# Nanobody changes at a homing endonuclease surface

A tryptophan in a loop is the most distinctive residue of this site, a large aromatic side chain among helices that carry both hydrophobic and charged groups. The target was a LAGLIDADG homing endonuclease domain-containing protein from a Hadesarchaea archaeon, and the binder was a 124-residue nanobody. All structures and outcomes here were computed, so each change in binding is a prediction and not a measurement.

Target sequence: MYQKERDWILGYLEAKGSFTLNMVRAKDRLYQNPAFFLSQKEREPLLLLRDLTGWGEVRKVGRLYRWEIRRKREVMMLLEFLEGGFRTPTKRRQYEKWKEAVLQWKQRGRS

Starting nanobody: QVQLVESGGGLVQPGGSLRLSCAASGFIFRLFNMGWFRQDPGKEREFVAALDVVEGTTAYADSVKGRFTISRDNAKNTLYLQMNNPKPEDTAVYYCARQKGHDDVLILSNYPYWGQGTQVTVSS

The two are predicted to dock like this:
Amino acid sequence: MYQKERDWILGYLEAKGSFTLNMVRAKDRLYQNPAFFLSQKEREPLLLLRDLTGWGEVRKVGRLYRWEIRRKREVMMLLEFLEGGFRTPTKRRQYEKWKEAVLQWKQRGRS
Amino acid sequence: QVQLVESGGGLVQPGGSLRLSCAASGFIFRLFNMGWFRQDPGKEREFVAALDVVEGTTAYADSVKGRFTISRDNAKNTLYLQMNNPKPEDTAVYYCARQKGHDDVLILSNYPYWGQGTQVTVSS
Repeated sequence: MYQKERDWILGYLEAKGSFTLNMVRAKDRLYQNPAFFLSQKEREPLLLLRDLTGWGEVRKVGRLYRWEIRRKREVMMLLEFLEGGFRTPTKRRQYEKWKEAVLQWKQRGRS
Repeated sequence: QVQLVESGGGLVQPGGSLRLSCAASGFIFRLFNMGWFRQDPGKEREFVAALDVVEGTTAYADSVKGRFTISRDNAKNTLYLQMNNPKPEDTAVYYCARQKGHDDVLILSNYPYWGQGTQVTVSS
């Protein structure tokens, strides 16, 4: 049951999701705070994704809706959830670059 | 759509044991922080035990540590509270609760989803 829902969500995220590396200034230094966004015309599928996972918020961005996963704890859960799940080389490379930033973020935000 | 249904409550003697169950549906069970709370009539709900799925840890109220154990079966979408060596002061309605997000598991306001409750009475 978990694996079936995970596989369905992975397919959706691989097709439409975007890894982001937001630059944040703290104590005179720039850091990358990774996030994950998914945009589309319809709000209801994004609400379903949020409700099924407990991750993120849905907001309107222009003429689209966007599911935004920005909180560190949720990004950490997403990292584990996505591990080994992408099948296309481009998405796998994007995931690996984003993963590096997430792991660096984990080590920074202990305090 | 979120449903939490407690069962397993009843009368138990001091020093005995009882196991509460919470059947969950409407969400991906293993991804959510969940906990047990209890309430006497006219009082606020009180934290008993919780699972933090991000940290992979459990937390307990001091009054139940060493006697109660929270656990789950992800295949059955079921949360458990094993109550060993119950005392008369453990008499209450016990509630299963789920967080909206992944916040501090000790904080009552982080749990917007609740079951109907199950009565536990420890004879004195």

Numbering runs sequentially along each chain, not by an antibody scheme. Each variant was compared with the parent sequence, the best design up to that point.

At the start, the binder's CDR1 lay against target Tyr2, Glu5, Met77 and the stretch from Leu52 to Trp55. CDR2 met target Arg73 and Met77, while CDR3 reached those two, Gly54 and Arg71.

## 1. F32K

F32K was strongly disfavored by the calculation. The binder's Phe32, in CDR1, had rested against target Leu52, Thr53 and Gly54, and with lysine the nanobody could not be placed reliably. That uncharged stretch probably offered little to compensate for burying an amino group.

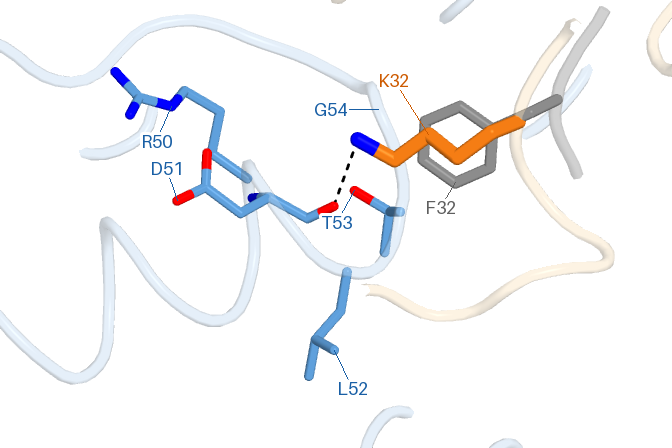
F32K beside target Arg50 to Gly54, with the old side chain gray, the new one orange and target residues blue. The close-ups each come from a single predicted structure, whose polar contacts are dashed; the description keeps to bonds found in a majority of the models.

## 2. R30E

With R30E, computed binding went down. Arg30 of CDR1 had leaned on target Tyr2, whereas glutamate kept no lasting contact. Arginine can lay its long chain and flat end group against an aromatic ring, which a shorter, negative side chain would likely do less well.

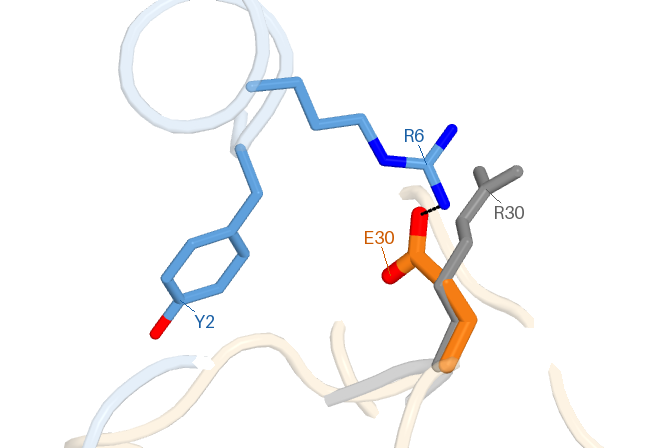
R30E with target Tyr2 and Arg6.

## 3. F32Y

F32Y was expected to hurt severely. In place of the phenylalanine's contacts with target Leu52, Thr53 and Gly54, there was no dependable binding mode. Tyrosine adds only a hydroxyl, so the position may have lacked either room or a hydrogen-bonding partner for it.

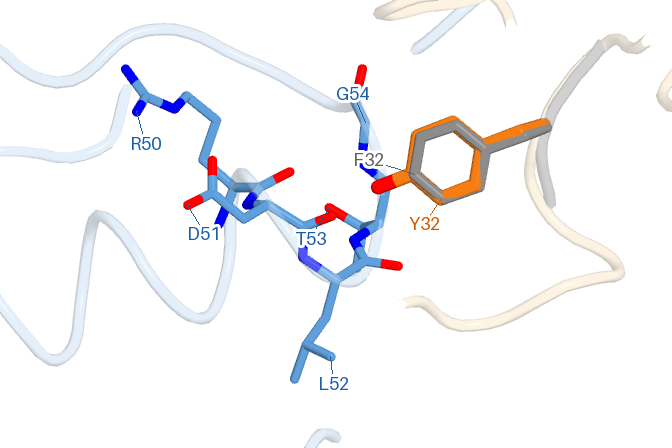
F32Y laid onto the earlier design's pose, near target Arg50 to Gly54.

## 4. I28T

I28T was far inferior by the score. Ile28 of CDR1 had touched target Tyr2, Glu5 and Leu52 and made a backbone-to-backbone hydrogen bond with Leu52. The threonine variant had no trustworthy placement. Threonine keeps the branching but is smaller and more polar, which suggests that hydrophobic bulk mattered here.

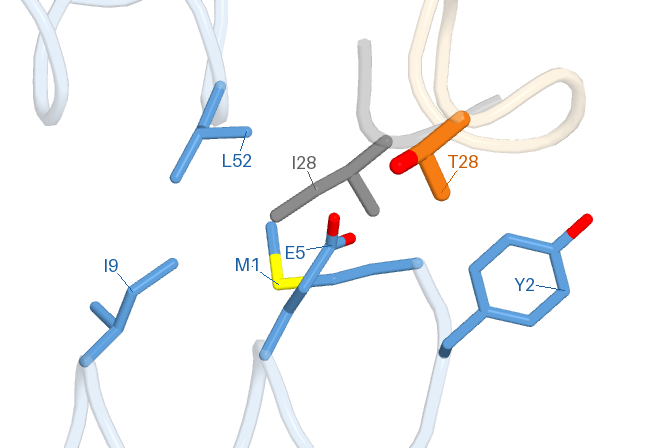
I28T among target Met1, Tyr2, Glu5, Ile9 and Leu52.

## 5. R30N

The calculation disfavored R30N. Like glutamate, asparagine failed to hold the contact that the binder's Arg30 had made with target Tyr2. Since asparagine is neutral, the loss of that contact is a likelier common cause than negative charge alone.

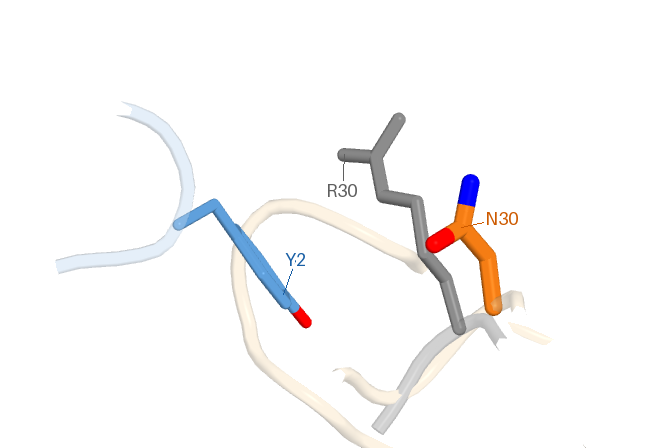
R30N next to target Tyr2.

## 6. F32I

Computed binding went up with F32I. Isoleucine sat against target Thr53 alone, where phenylalanine had also covered Leu52 and Gly54. Elsewhere, the binder's Phe27 gained contact with target Leu52 and its Arg98 hydrogen-bonded to the backbone of target Asp51, although its Lys100 came near the like-charged target Arg50.

A smaller side chain that was still nonpolar may have let the neighboring loops settle closer. This variant became the parent sequence.

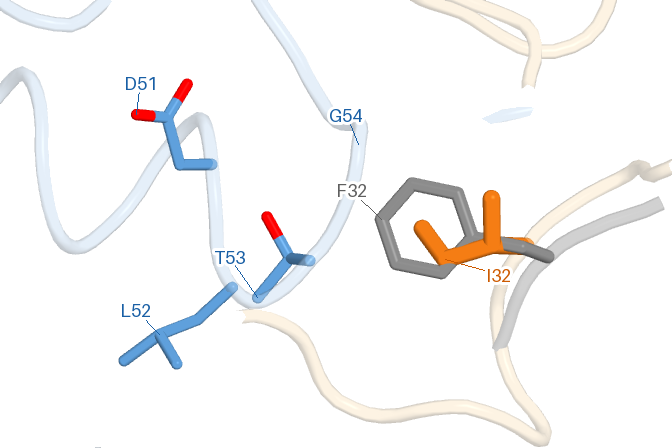
F32I beside target Asp51, Leu52, Thr53 and Gly54.

## 7. L31N

L31N sent computed binding sharply down. Leu31 of CDR1 had nestled against target Thr53, Trp55, Met77 and Phe81, while asparagine only grazed the first three. The binder also lost the contacts of Ile28 with target Glu5 and of Ile32 with target Thr53. An amide is close to leucine in size, but presumably made a poor partner for this largely hydrophobic patch.

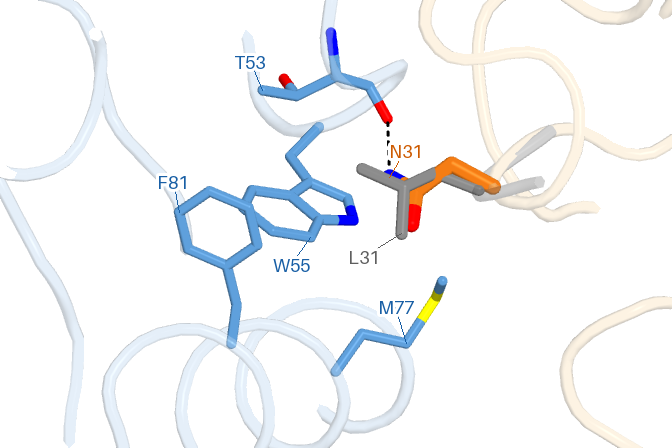
L31N with target Thr53, Trp55, Met77 and Phe81.

## 8. V54F

V54F left the score essentially level. Val54 of CDR2 had lain against target Arg73 and Met77, and phenylalanine kept both while reaching Met76. The extra contact brought no evident predicted benefit, and the parent sequence retained valine.

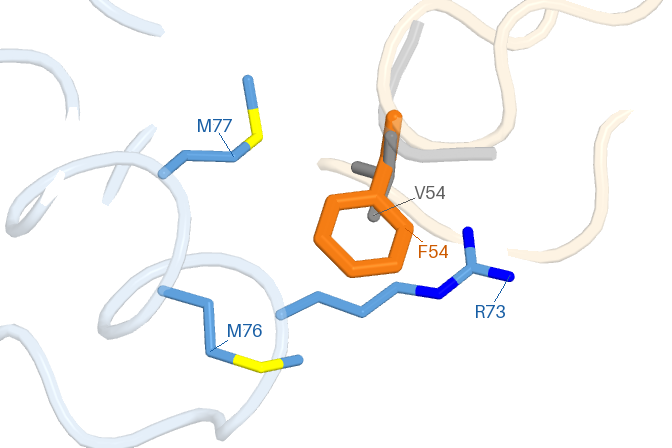
V54F against target Arg73, Met76 and Met77.

## 9. G26S/I32H/K100E

G26S/I32H/K100E was heavily disfavored by the calculation. In the parent sequence, Gly26 of CDR1 had brushed target Asp51 and Leu52, and Ile32 had met target Thr53. Lys100 of CDR3, though near target Arg50, had formed a salt bridge with target Glu57.

The variant gave no reliable complex. A polar ring at position 32 or an acid facing Glu57 could each have been costly, but the three changes could not be separated.

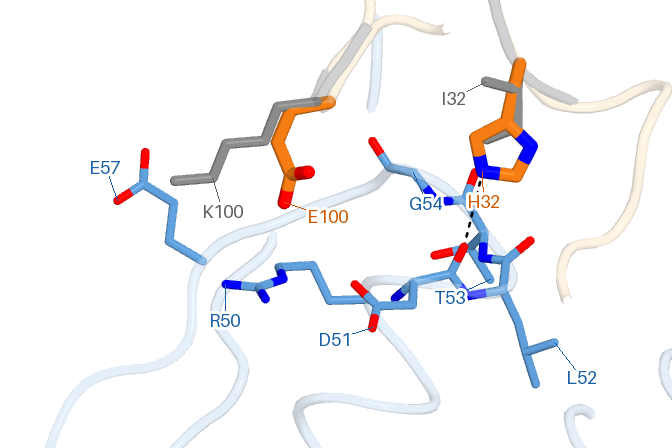
I32H and K100E with target Arg50 to Gly54 and Glu57.

## 10. I28L/R30P/H102Y

I28L/R30P/H102Y was superior by the score. The binder's Leu28 kept the isoleucine's contacts and backbone hydrogen bond and added target Phe81. Pro30 lay against target Tyr2 as arginine had, plausibly because its ring also offers a hydrocarbon surface.

In CDR3, His102 had touched target Gly54, Trp55 and Met77, with a hydrogen bond to the Gly54 backbone. Tyr102 instead hydrogen-bonded to Trp55 and pressed against Trp55, Arg73, Glu74 and Met77. Both residues bonded to Arg73 through their own backbone.

The binder's Lys100 and Gly101 gained hydrogen bonds to the backbone of target Gly56 and Gly54, respectively. Lys100 lost its charge conflict with target Arg50, and Leu31 lost contact with target Thr53 and Met77. No single change could be credited, and all three entered the parent sequence.

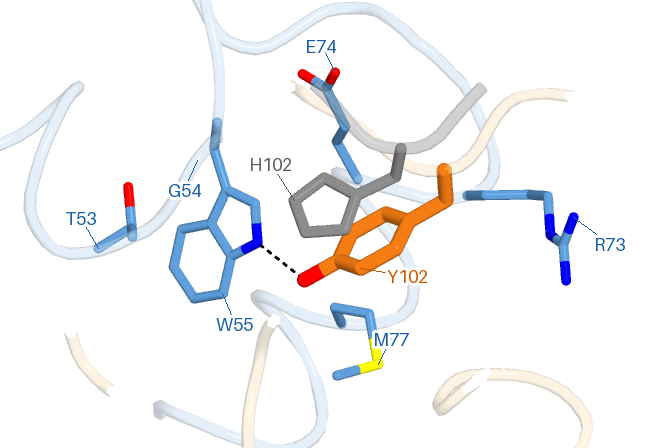
H102Y among target Thr53, Gly54, Trp55, Arg73, Glu74 and Met77.

## 11. F27Y

The calculation went strongly against F27Y. Phe27 of CDR1 had rested on target Leu52, and with tyrosine the binder's placement became uncertain. As at position 32, an added hydroxyl may have been crowded or left without a partner.

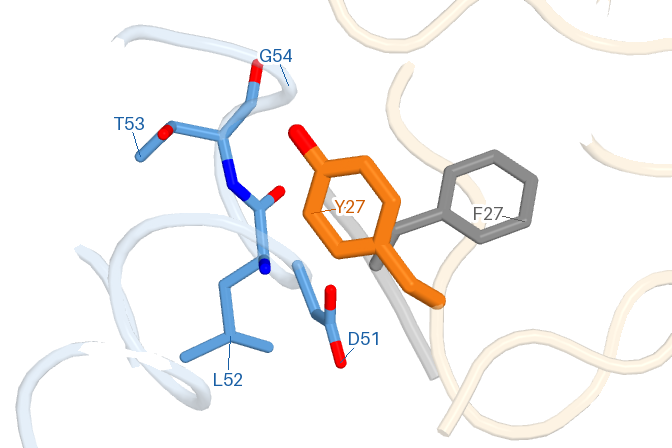
F27Y laid onto the earlier design's pose, near target Asp51 to Gly54.

## 12. I32L

I32L was expected to hurt. The binder's Ile32 by now only skimmed target Leu52, Thr53 and Gly54, whereas leucine made fuller contact with Thr53 and Gly54. These contacts did not explain the loss. Isoleucine branches nearer the backbone, and that shape may have suited the loop better.

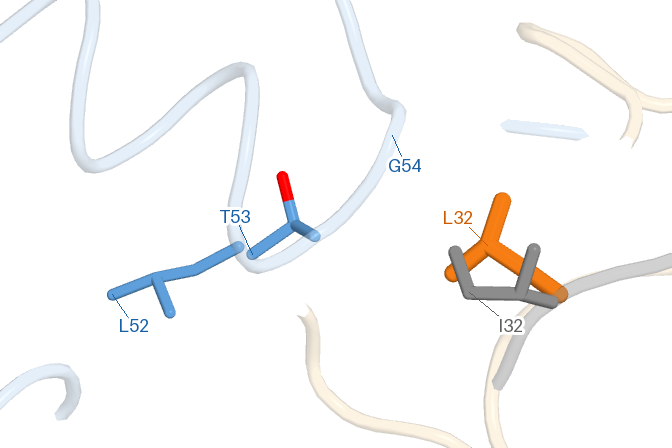
I32L beside target Leu52, Thr53 and Gly54.

## 13. L31K/E55D/D103N

Computed binding fell steeply with L31K/E55D/D103N, and no credible pose emerged. The binder's Leu31 had sat against target Tyr2, Trp55 and Phe81. Its Glu55, in CDR2, had formed salt bridges with target Arg73 and Arg110, and its Asp103, in CDR3, one with target Arg71.

The changes put a charge into an aromatic patch, shortened one acid and neutralized another. The first echoed L31N, but any of them could have contributed.

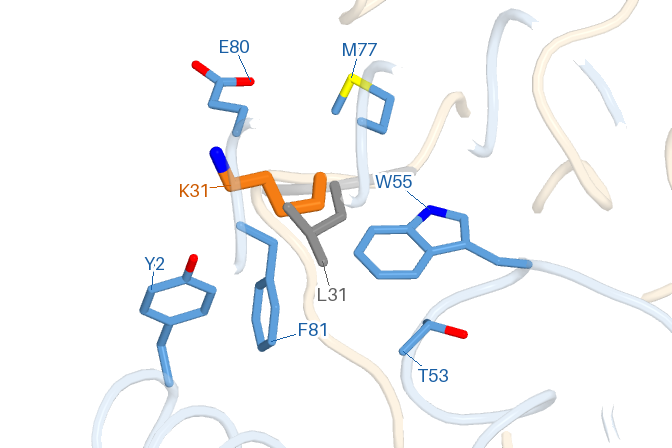
L31K with target Tyr2, Thr53, Trp55, Met77, Glu80 and Phe81.

## 14. D103V

D103V was inferior by the score. The binder's Asp103 had paired with target Arg71, and valine found no steady partner. The binder's Leu28 gained target Ile9, but its Tyr113 lost a hydrogen bond to target Asp51. Removing the acid opposite an arginine probably accounted for part of the decline.

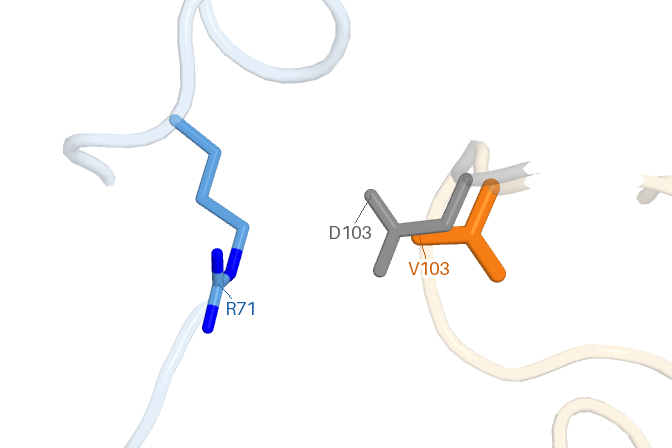
D103V near target Arg71.

## 15. L28P/V53A/K100S

L28P/V53A/K100S was expected to hurt a great deal. The binder's Leu28 had contacted target Tyr2, Glu5, Leu52 and Phe81, with a backbone hydrogen bond to Leu52. Val53 of CDR2 had only brushed target Met77. Lys100 had lain against target Arg50, bonded to the Gly56 backbone and paired with Glu57.

The variant could not be positioned with confidence. Proline restricts the backbone and lacks an amide hydrogen, and serine cannot form a salt bridge, but no one change was isolated as the cause.

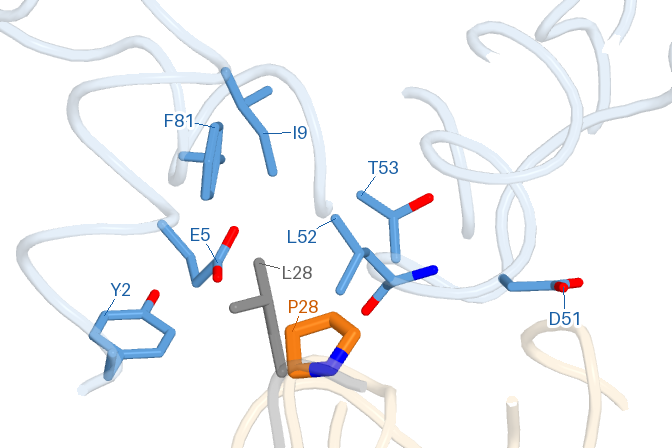
L28P laid onto the earlier design's pose, with target Tyr2, Glu5, Ile9, Asp51, Leu52, Thr53 and Phe81.

## 16. I32E

I32E was far inferior by the score. The binder's Ile32 had made only glancing contact with target Leu52, Thr53 and Gly54, yet glutamate left no convincing pose. Since lysine had also fared badly, burying a charge of either sign here appeared costly.

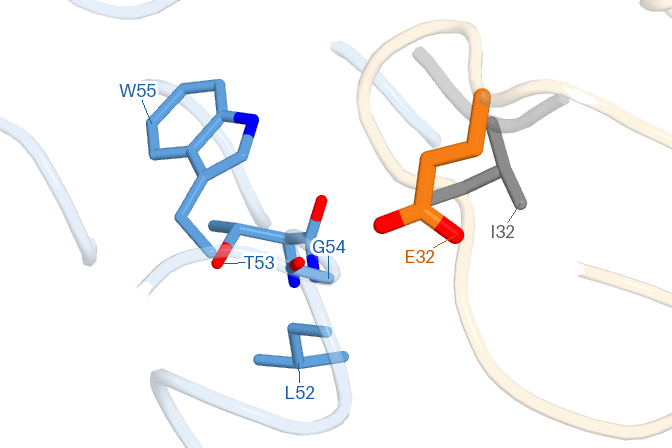
I32E beside target Leu52, Thr53, Gly54 and Trp55.

## 17. V54F

On the current parent sequence, V54F was favored by the calculation. As in variant 8, phenylalanine added target Met76 to the valine's contacts with Arg73 and Met77. The binder's Leu28 gained target Ile9, while its Asp52 lost a salt bridge with target Arg73 and its Lys100 lost contact with target Arg50.

The ring's own contacts did not explain why the two outcomes differed. The intervening I28L/R30P/H102Y may have altered the surrounding fit. The change was kept.

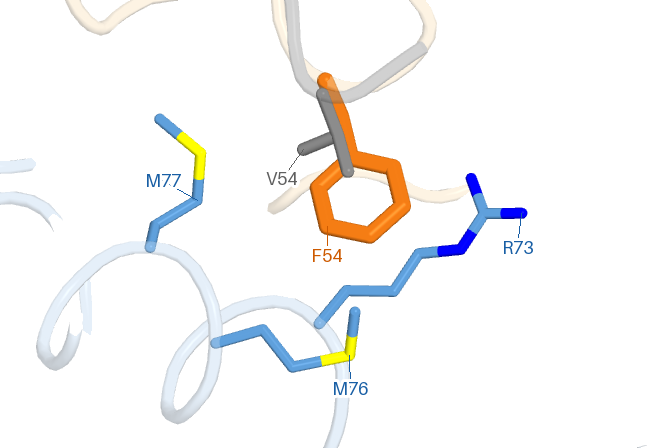
V54F against target Arg73, Met76 and Met77.

## What the predictions favor at this site

Variant 17 was the best design overall, carrying I28L/R30P/F32I/V54F/H102Y. It was far superior to the start by the score, and its interface was predicted with confidence.

Final nanobody: QVQLVESGGGLVQPGGSLRLSCAASGFLFPLINMGWFRQDPGKEREFVAALDVFEGTTAYADSVKGRFTISRDNAKNTLYLQMNNPKPEDTAVYYCARQKGYDDVLILSNYPYWGQGTQVTVSS

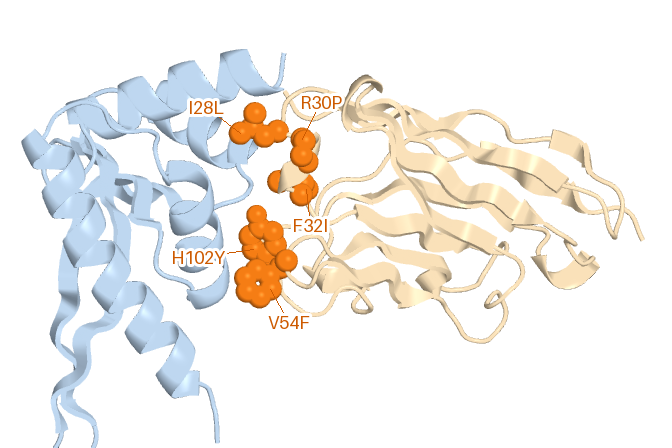
The final complex, with the target pale blue, the binder pale orange and the side chains that differ from the start as orange spheres.

The predictions favored a hydrophobic CDR1. The binder's Phe27 covered target Leu52, its Leu28 lay among Tyr2, Glu5, Ile9, Leu52 and Phe81, and its Leu31 met Trp55 and Phe81. Position 30 appeared to need a surface to lay against target Tyr2, which arginine and proline both supplied. Position 32 preferred isoleucine to phenylalanine or leucine, despite little direct contact.

Aromatic side chains occupied the region around target Arg73 and Met77. The binder's Phe54 was favored only in the later background, and its Tyr102, which hydrogen-bonded to target Trp55, was tested only alongside other changes.

Polar contacts completed the interface. The binder's Glu55 paired with target Arg73, its Lys100 paired with Glu57 and Glu74, and its Arg98 and Tyr113 hydrogen-bonded to Asp51. Aspartate was preferred to valine at binder position 103, although its bridge to target Arg71 was not among the final contacts.

The calculations argued most clearly against new polarity in CDR1: a hydroxyl at position 27, 28 or 32, an amide at 30 or 31, an acid at 30, or a charge of either sign at 32.